A proline at the start of a helix sits in the middle of this site, its ring offering a small nonpolar surface among polar neighbours. It belongs to our target, the FAD assembly factor SdhE from Gammaproteobacteria, and our binder is a nanobody of 124 residues. Nobody has measured binding here: every structure and every outcome comes from computer prediction.

The target sequence is: MTAKGKLVTLGKTLWRCRRGARELDALLHPYVKAYYEEFSVAQRVTLNQLLACPDPDLLDWFLNRTQPESPSLAVLVNDISQFNRRER

The starting nanobody is: QVQLQESGGGLVQTGGSLRLSCKASGRSFSNYIMAWSRQAPGKQREFVASIDPSGGRTYYSGSVKGRFTVSRDNAKETVYLQMNDLKPEDSAVYYCAAIDPDSVGFSGGASEYWGRGTQVTVSS

This is the structural model for those sequences.
Amino acid sequence: MTAKGKLVTLGKTLWRCRRGARELDALLHPYVKAYYEEFSVAQRVTLNQLLACPDPDLLDWFLNRTQPESPSLAVLVNDISQFNRRER
Amino acid sequence: QVQLQESGGGLVQTGGSLRLSCKASGRSFSNYIMAWSRQAPGKQREFVASIDPSGGRTYYSGSVKGRFTVSRDNAKETVYLQMNDLKPEDSAVYYCAAIDPDSVGFSGGASEYWGRGTQVTVSS
């Protein structure tokens, strides 16, 4: 499980965390940097689904204005939020 | 695969309480993240609460935080949702979900398994 392709995938994923909204960048990048290499395949796929969502939806979810329909995405959004509170 | 059966729904007055249960049948309950979602008529299904496999981490939507408590008993393969201070806007079908963080679903996310739901109706 030491394929070079998985390490490159972290770099691409971190790059995708920098999609313009300052608040989103600050929430996503530290979490992905801390945990992505420890994720299973399913966890990486779910994170990439989240990163593919439009910035307005992500902002609404992180601001607790709405919730994702998918419970997997909702759990991930909440885990990211909790991670960022703990880092304070 | 896992099958989920919700129970405990019913009619309750505003300010009242209900406790929902979700019994899992199948293997590996202790490995699943368990979640509750709800859907009112004409609305999208929304996340309510979740609990990690060990029970140590819980998450709540803003609309229920402070009023609802999720818990689990891995020996009984059951997850609970204690709902206090119920309001008419809490009226919905409540669904239990099991999330397998180690298995990829057909849509490319973690595998999600759903119960059939239980109706909660809060009268004014």

Numbering runs straight along each chain, with no antibody scheme. That proline is the target's P71, and at the outset the binder's I99, E112 and W114 all rest against it, while E112 also hydrogen-bonds to the target's S70 and S72. To one side, the binder's CDR2 loop reaches the target's D79 through R57 and Y59. To the other, its CDR3 loop follows the target from S40 to Q49. Each step mutates the best design so far, which I call the incumbent, and every mutation is in the binder.

We begin with I99→V in CDR3, where the isoleucine lies against the target's P71 and S72. The computed result is much weaker binding. The model finds no reliable placement for this variant, so there are no new contacts to inspect. Valine is just one carbon shorter, which suggests that this position needs its full reach to meet the proline.

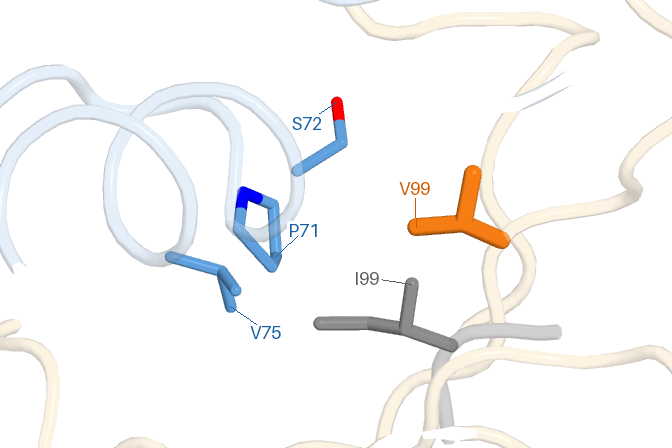
I99→V near the target's P71, S72 and V75, with the old side chain in gray, the new one in orange and target residues in blue. Here and below, any dashes link polar atoms that lie close in one sampled model; some don't hold up in repeat predictions, and the text doesn't count them.

Next comes P101→A, also in CDR3. This proline's backbone makes a hydrogen bond to the target's S40. With alanine in place, predicted binding falls sharply, and the complex has no clear arrangement. Alanine has the same backbone carbonyl to offer, so the likelier loss is the ring's stiffness, which may hold the loop in shape.

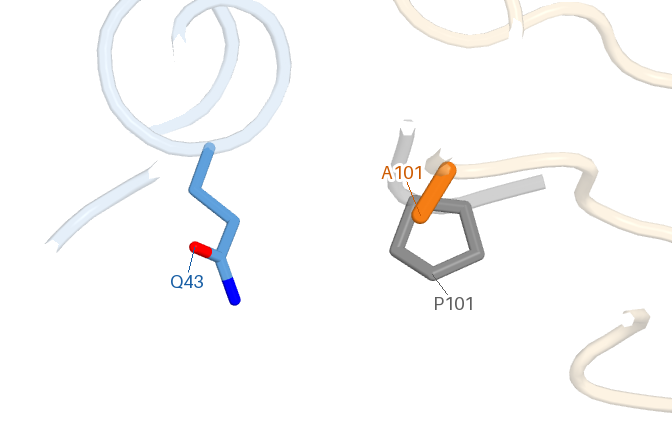
P101→A, shown with the target's Q43.

Now take a pair, I99→G + V104→T. The isoleucine contacts the target's P71 and S72, and the valine its A42. In the model, the pair makes the nanobody far less sticky, and its position becomes uncertain. One mutation removes a nonpolar side chain and the other swaps a methyl for a hydroxyl. Both could weaken hydrophobic packing, and we cannot divide the blame.

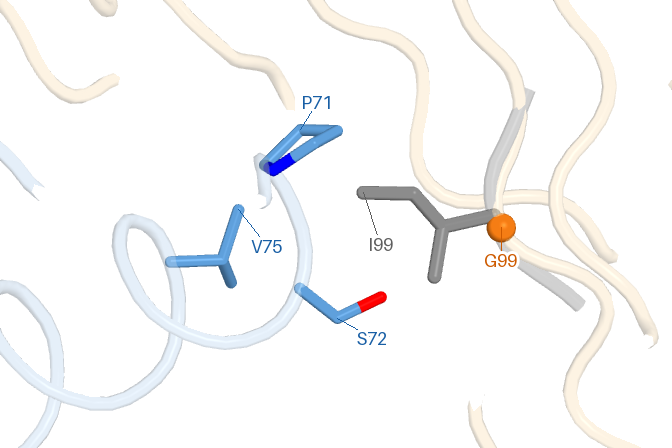
I99→G laid onto the earlier design's pose, with the target's P71, S72 and V75.

S103→M changes a CDR3 serine that only grazes the target's A42. Following this mutation, the target is expected to be bound far worse than by the incumbent. No dependable complex emerges. Perhaps the long methionine needs more room than this part of the loop affords.

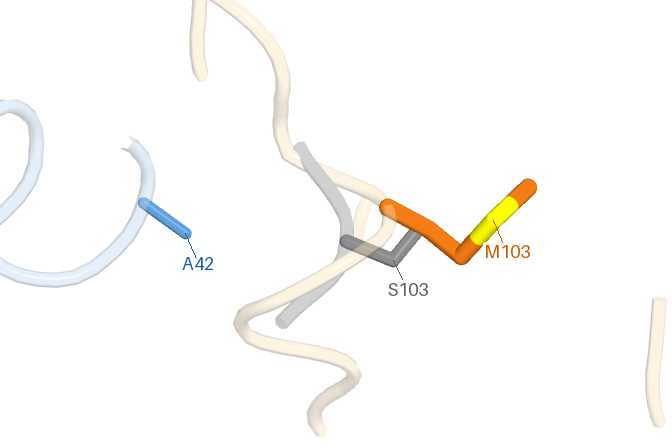
S103→M beside the target's A42.

At the same position we try S103→A, again replacing the serine that brushes the target's A42. The binder bearing alanine is predicted to stick better, and it becomes the incumbent. Alanine touches A42 just as lightly, so the contacts don't explain the gain. A small side chain without a hydroxyl may suit the loop's shape or its nonpolar neighbour.

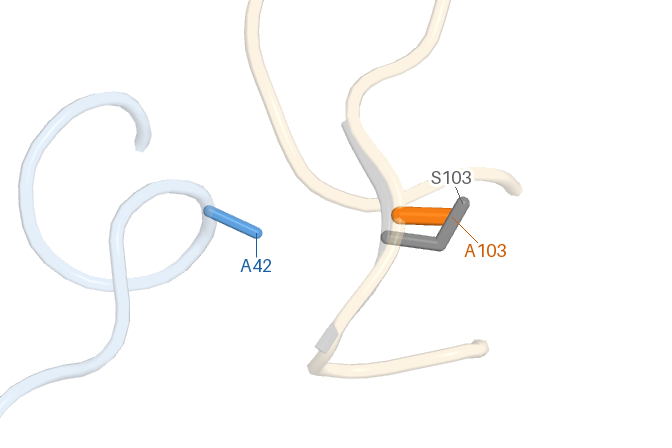
S103→A beside the target's A42.

P101→D returns to the proline whose backbone bonds to the target's S40. The calculation gives far weaker binding, with no trustworthy placement. Aspartate adds a charge, but neutral alanine also fared badly, so the simplest reading is that both miss proline's constraint on the backbone.

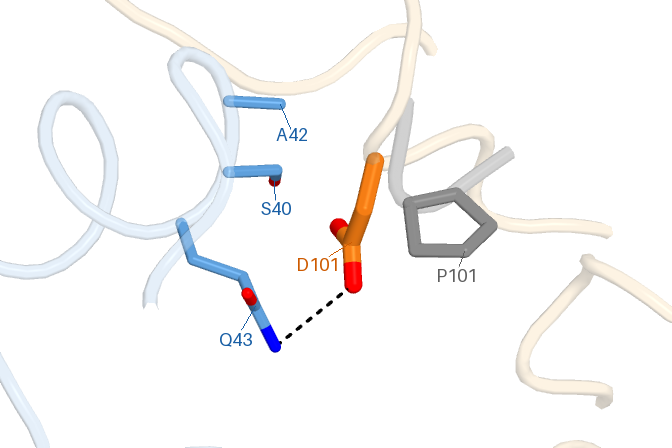
P101→D with the target's S40, A42 and Q43.

Over in CDR2 we have Y59→K. In the incumbent, this tyrosine lies across the target's V75, N78, D79 and Q82, hydrogen-bonding to the last two. With lysine there, modelled binding drops steeply, and the nanobody no longer settles convincingly. You might expect a positive charge to suit D79, but a flexible chain probably cannot replace a flat ring that covers the helix and positions a hydroxyl.

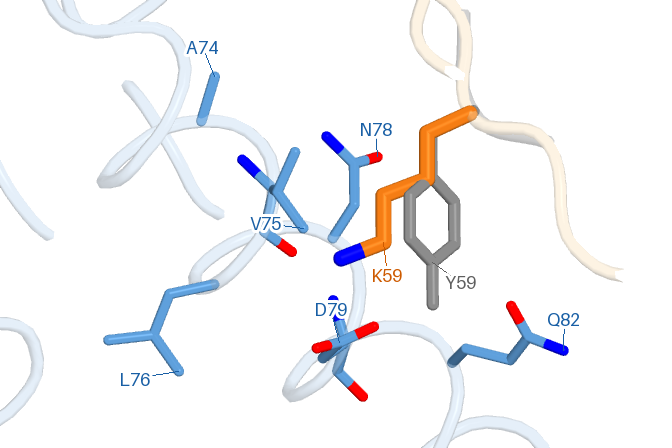
Y59→K laid onto the earlier design's pose, with the target's A74, V75, L76, N78, D79 and Q82.

S107→P takes us back to CDR3. This serine's backbone bonded to the target's Q49 in the starting design, but in the incumbent it makes no lasting contact. Proline renders the binder much less sticky in the prediction, and leaves its placement in doubt. It removes a backbone NH and restricts rotation, either of which could distort the loop.

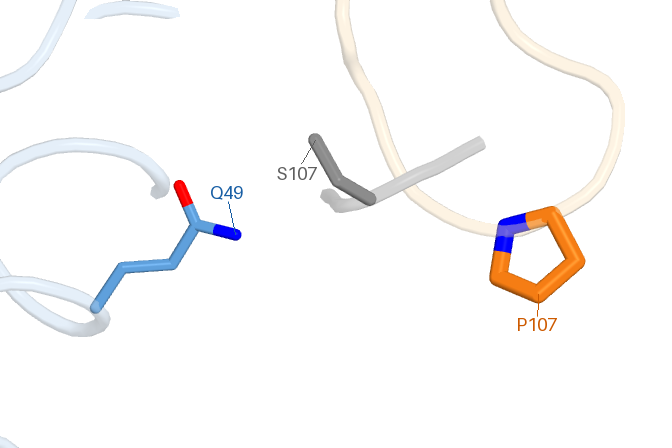
S107→P laid onto the earlier design's pose, near the target's Q49.

Then comes A103→I, where the alanine just skims the target's A42. After this mutation, the target should be held far less well than by the incumbent, according to the model. Isoleucine still only skims A42, so its extra carbons buy no packing. Taken with methionine, this suggests that small size matters more here than hydrophobicity.

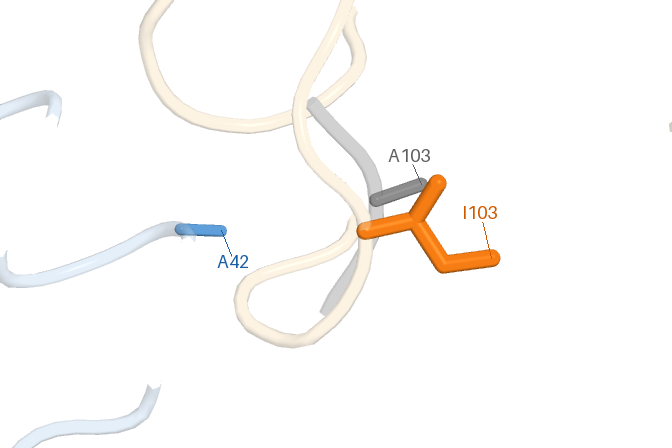
A103→I beside the target's A42.

S50→T alters a CDR2 serine in faint contact with the target's V75. The nanobody carrying threonine is predicted to stick far worse than the incumbent, and no credible complex forms. The hydroxyl is still there, so the added methyl may be crowding a tight spot, though that faint contact tells us little.

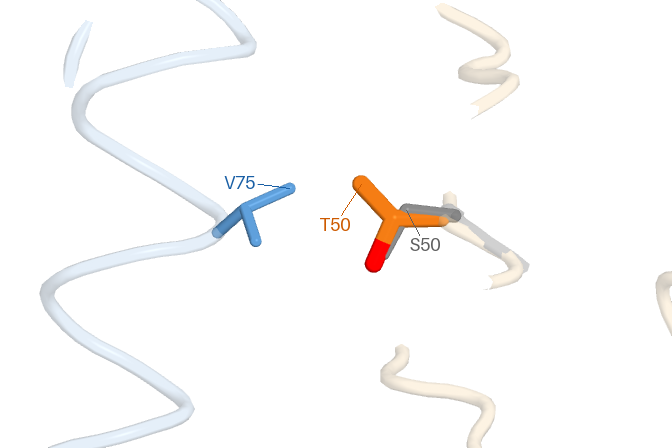
S50→T laid onto the earlier design's pose, near the target's V75.

With S107→N we revisit the serine that has no regular partner on the target. Here the computation gives tighter binding, and this variant takes over as incumbent, keeping A103. Asparagine has no regular partner either, so the interface offers no explanation. It is comfortable in turns and may favor a loop shape that proline forbids.

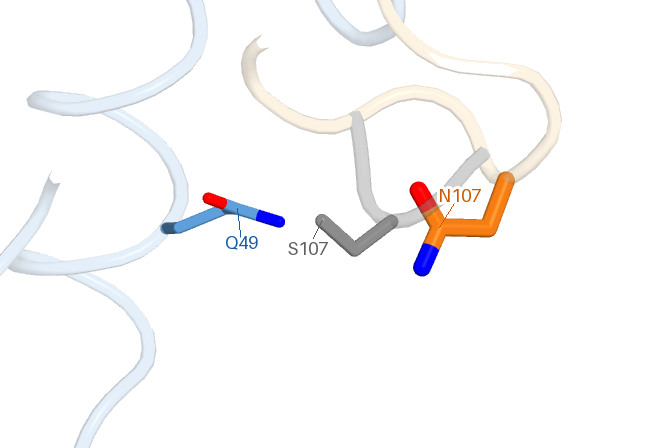
S107→N near the target's Q49.

Now consider I99→L + G109→H. The isoleucine sits against the target's P71 and S72, while the glycine is in slight contact with its V45 and Q49. With both mutations in place, predicted binding rises, and both are carried forward in the new incumbent. Leucine keeps the contact with P71, though not S72, and histidine packs against Q49. Plausibly leucine preserves the necessary nonpolar bulk while the histidine ring adds surface, but neither is tested alone, so the credit stays with the pair.

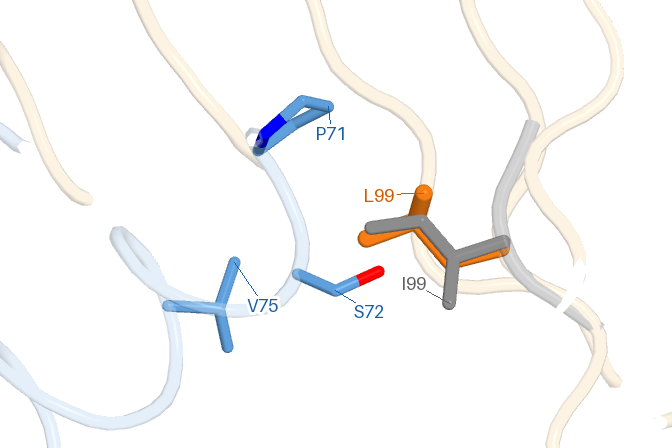
I99→L with the target's P71, S72 and V75.

G108→R changes the neighbouring glycine, which lightly touches the target's V45. Arginine makes the modelled binder far less sticky, with no well-defined position on the target. Glycine can adopt backbone angles that other residues resist, and it takes up almost no room. Either property may be needed here.

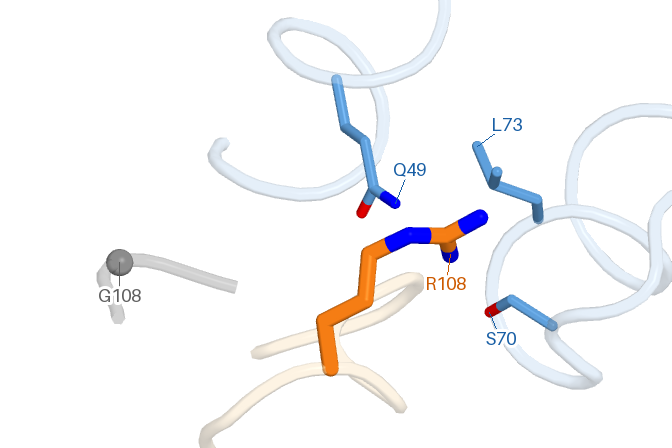
G108→R laid onto the earlier design's pose, with the target's Q49, S70 and L73.

Y59→R + V104→Y alters both sides of the interface. The tyrosine covers the target's V75, N78, D79 and Q82, with hydrogen bonds to D79 and Q82, and the valine now rests on its V41 and V45. Following these mutations, we expect much poorer binding than the incumbent's.

Arginine keeps V75 and N78 and forms a salt bridge with D79, but loses Q82. The new tyrosine still meets V41 and V45. Elsewhere, the binder's F47 leaves the target's Q67, and the binder's A110 leaves A42. Either mutation could be shifting the fit, and the new salt bridge evidently does not make up for it.

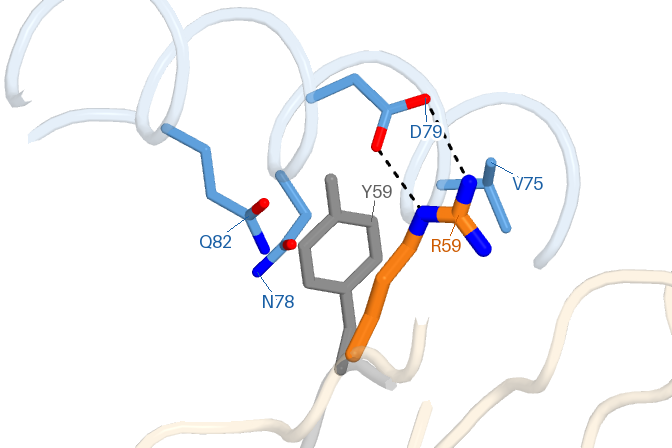
Y59→R with the target's V75, N78, D79 and Q82.

In L99→G + D100→S, we replace the leucine on the target's P71 and an aspartate that grazes its A42. The binder bearing this pair is computed to stick far worse, and the model cannot place it with confidence. Stripping the side chain from position 99 fits what we saw with valine, though losing the aspartate may contribute too.

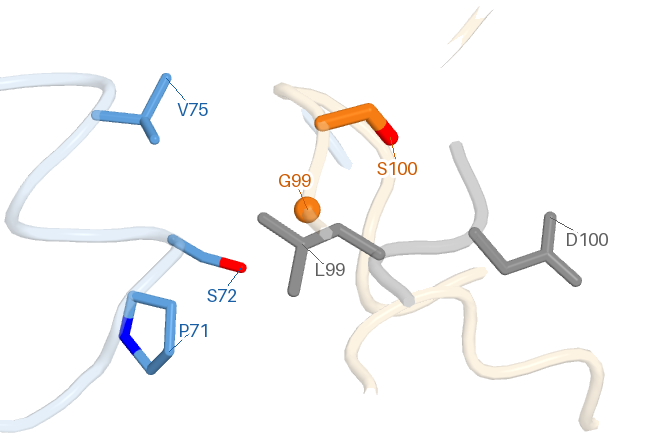
L99→G + D100→S, shown with the target's P71, S72 and V75.

S50→P returns to the serine at the edge of the target's V75. The prediction is much weaker binding. Proline does pack against V75, but the binder's I33 and Y59 both lose their packing there, and Y59 gives up its hydrogen bond to D79. In exchange, Y59 bonds to the target's backbone at A74 and V75, and the binder's Q44 meets the target's E69. As may be true of threonine, extra bulk here seems to disturb better-placed neighbours.

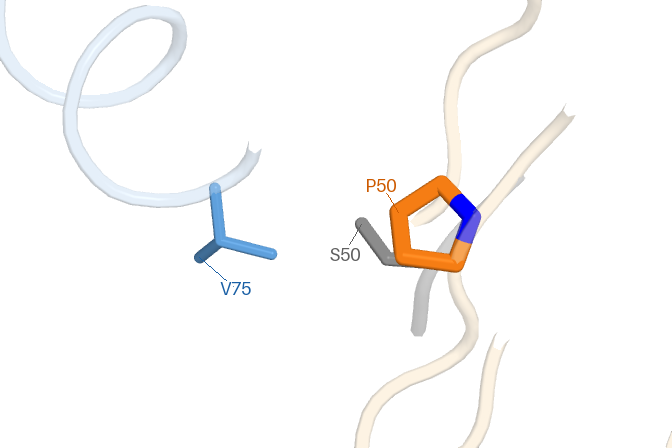
S50→P beside the target's V75.

The best design overall is therefore the one carrying I99→L + S103→A + S107→N + G109→H. It is predicted to bind far better than the starting nanobody, and its interface is modelled with confidence.

Its sequence is: QVQLQESGGGLVQTGGSLRLSCKASGRSFSNYIMAWSRQAPGKQREFVASIDPSGGRTYYSGSVKGRFTVSRDNAKETVYLQMNDLKPEDSAVYYCAALDPDAVGFNGHASEYWGRGTQVTVSS

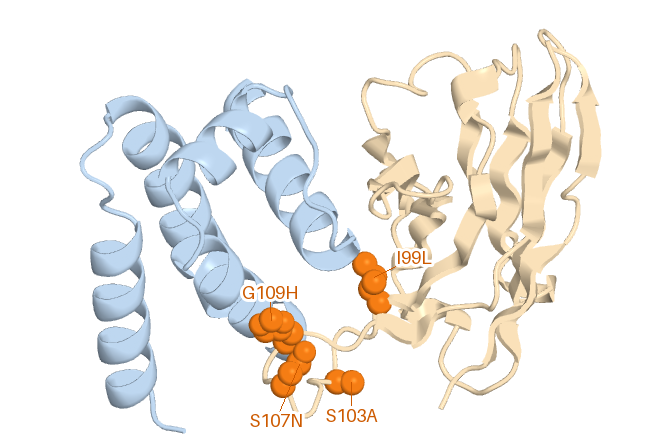
The whole final complex, with the target in pale blue, the binder in pale orange and the side chains that differ from the start as orange spheres.

So what does this target want? The predictions favor covering its P71 with a leucine or isoleucine at binder position 99, alongside F47 and W114, while E112 hydrogen-bonds to the target's S70 and S72. Along the helix that follows, they favor the binder's Y59 for both its ring and its hydroxyl, with I33 on the target's V75 and R57 paired with D79. Of these binder positions, only 59 and 99 are tested by mutation, and the rest we read from the modelled contacts.

On the other side, the favored CDR3 keeps P101, whose backbone bonds to the target's S40 and A42. It sets the nonpolar V104 against the target's V41 and V45, A110 against A42, and H109, which arrives together with L99, against Q49. It also has a small alanine at 103 and an asparagine at 107, both probably acting through the loop's shape.

In the binder, the predictions argue against shortening 99, trading Y59 for a positive charge, replacing P101, putting proline at 107, or adding bulk at 50, 103 or 108. They favor a nanobody that covers the target's small nonpolar patches and stays compact in between.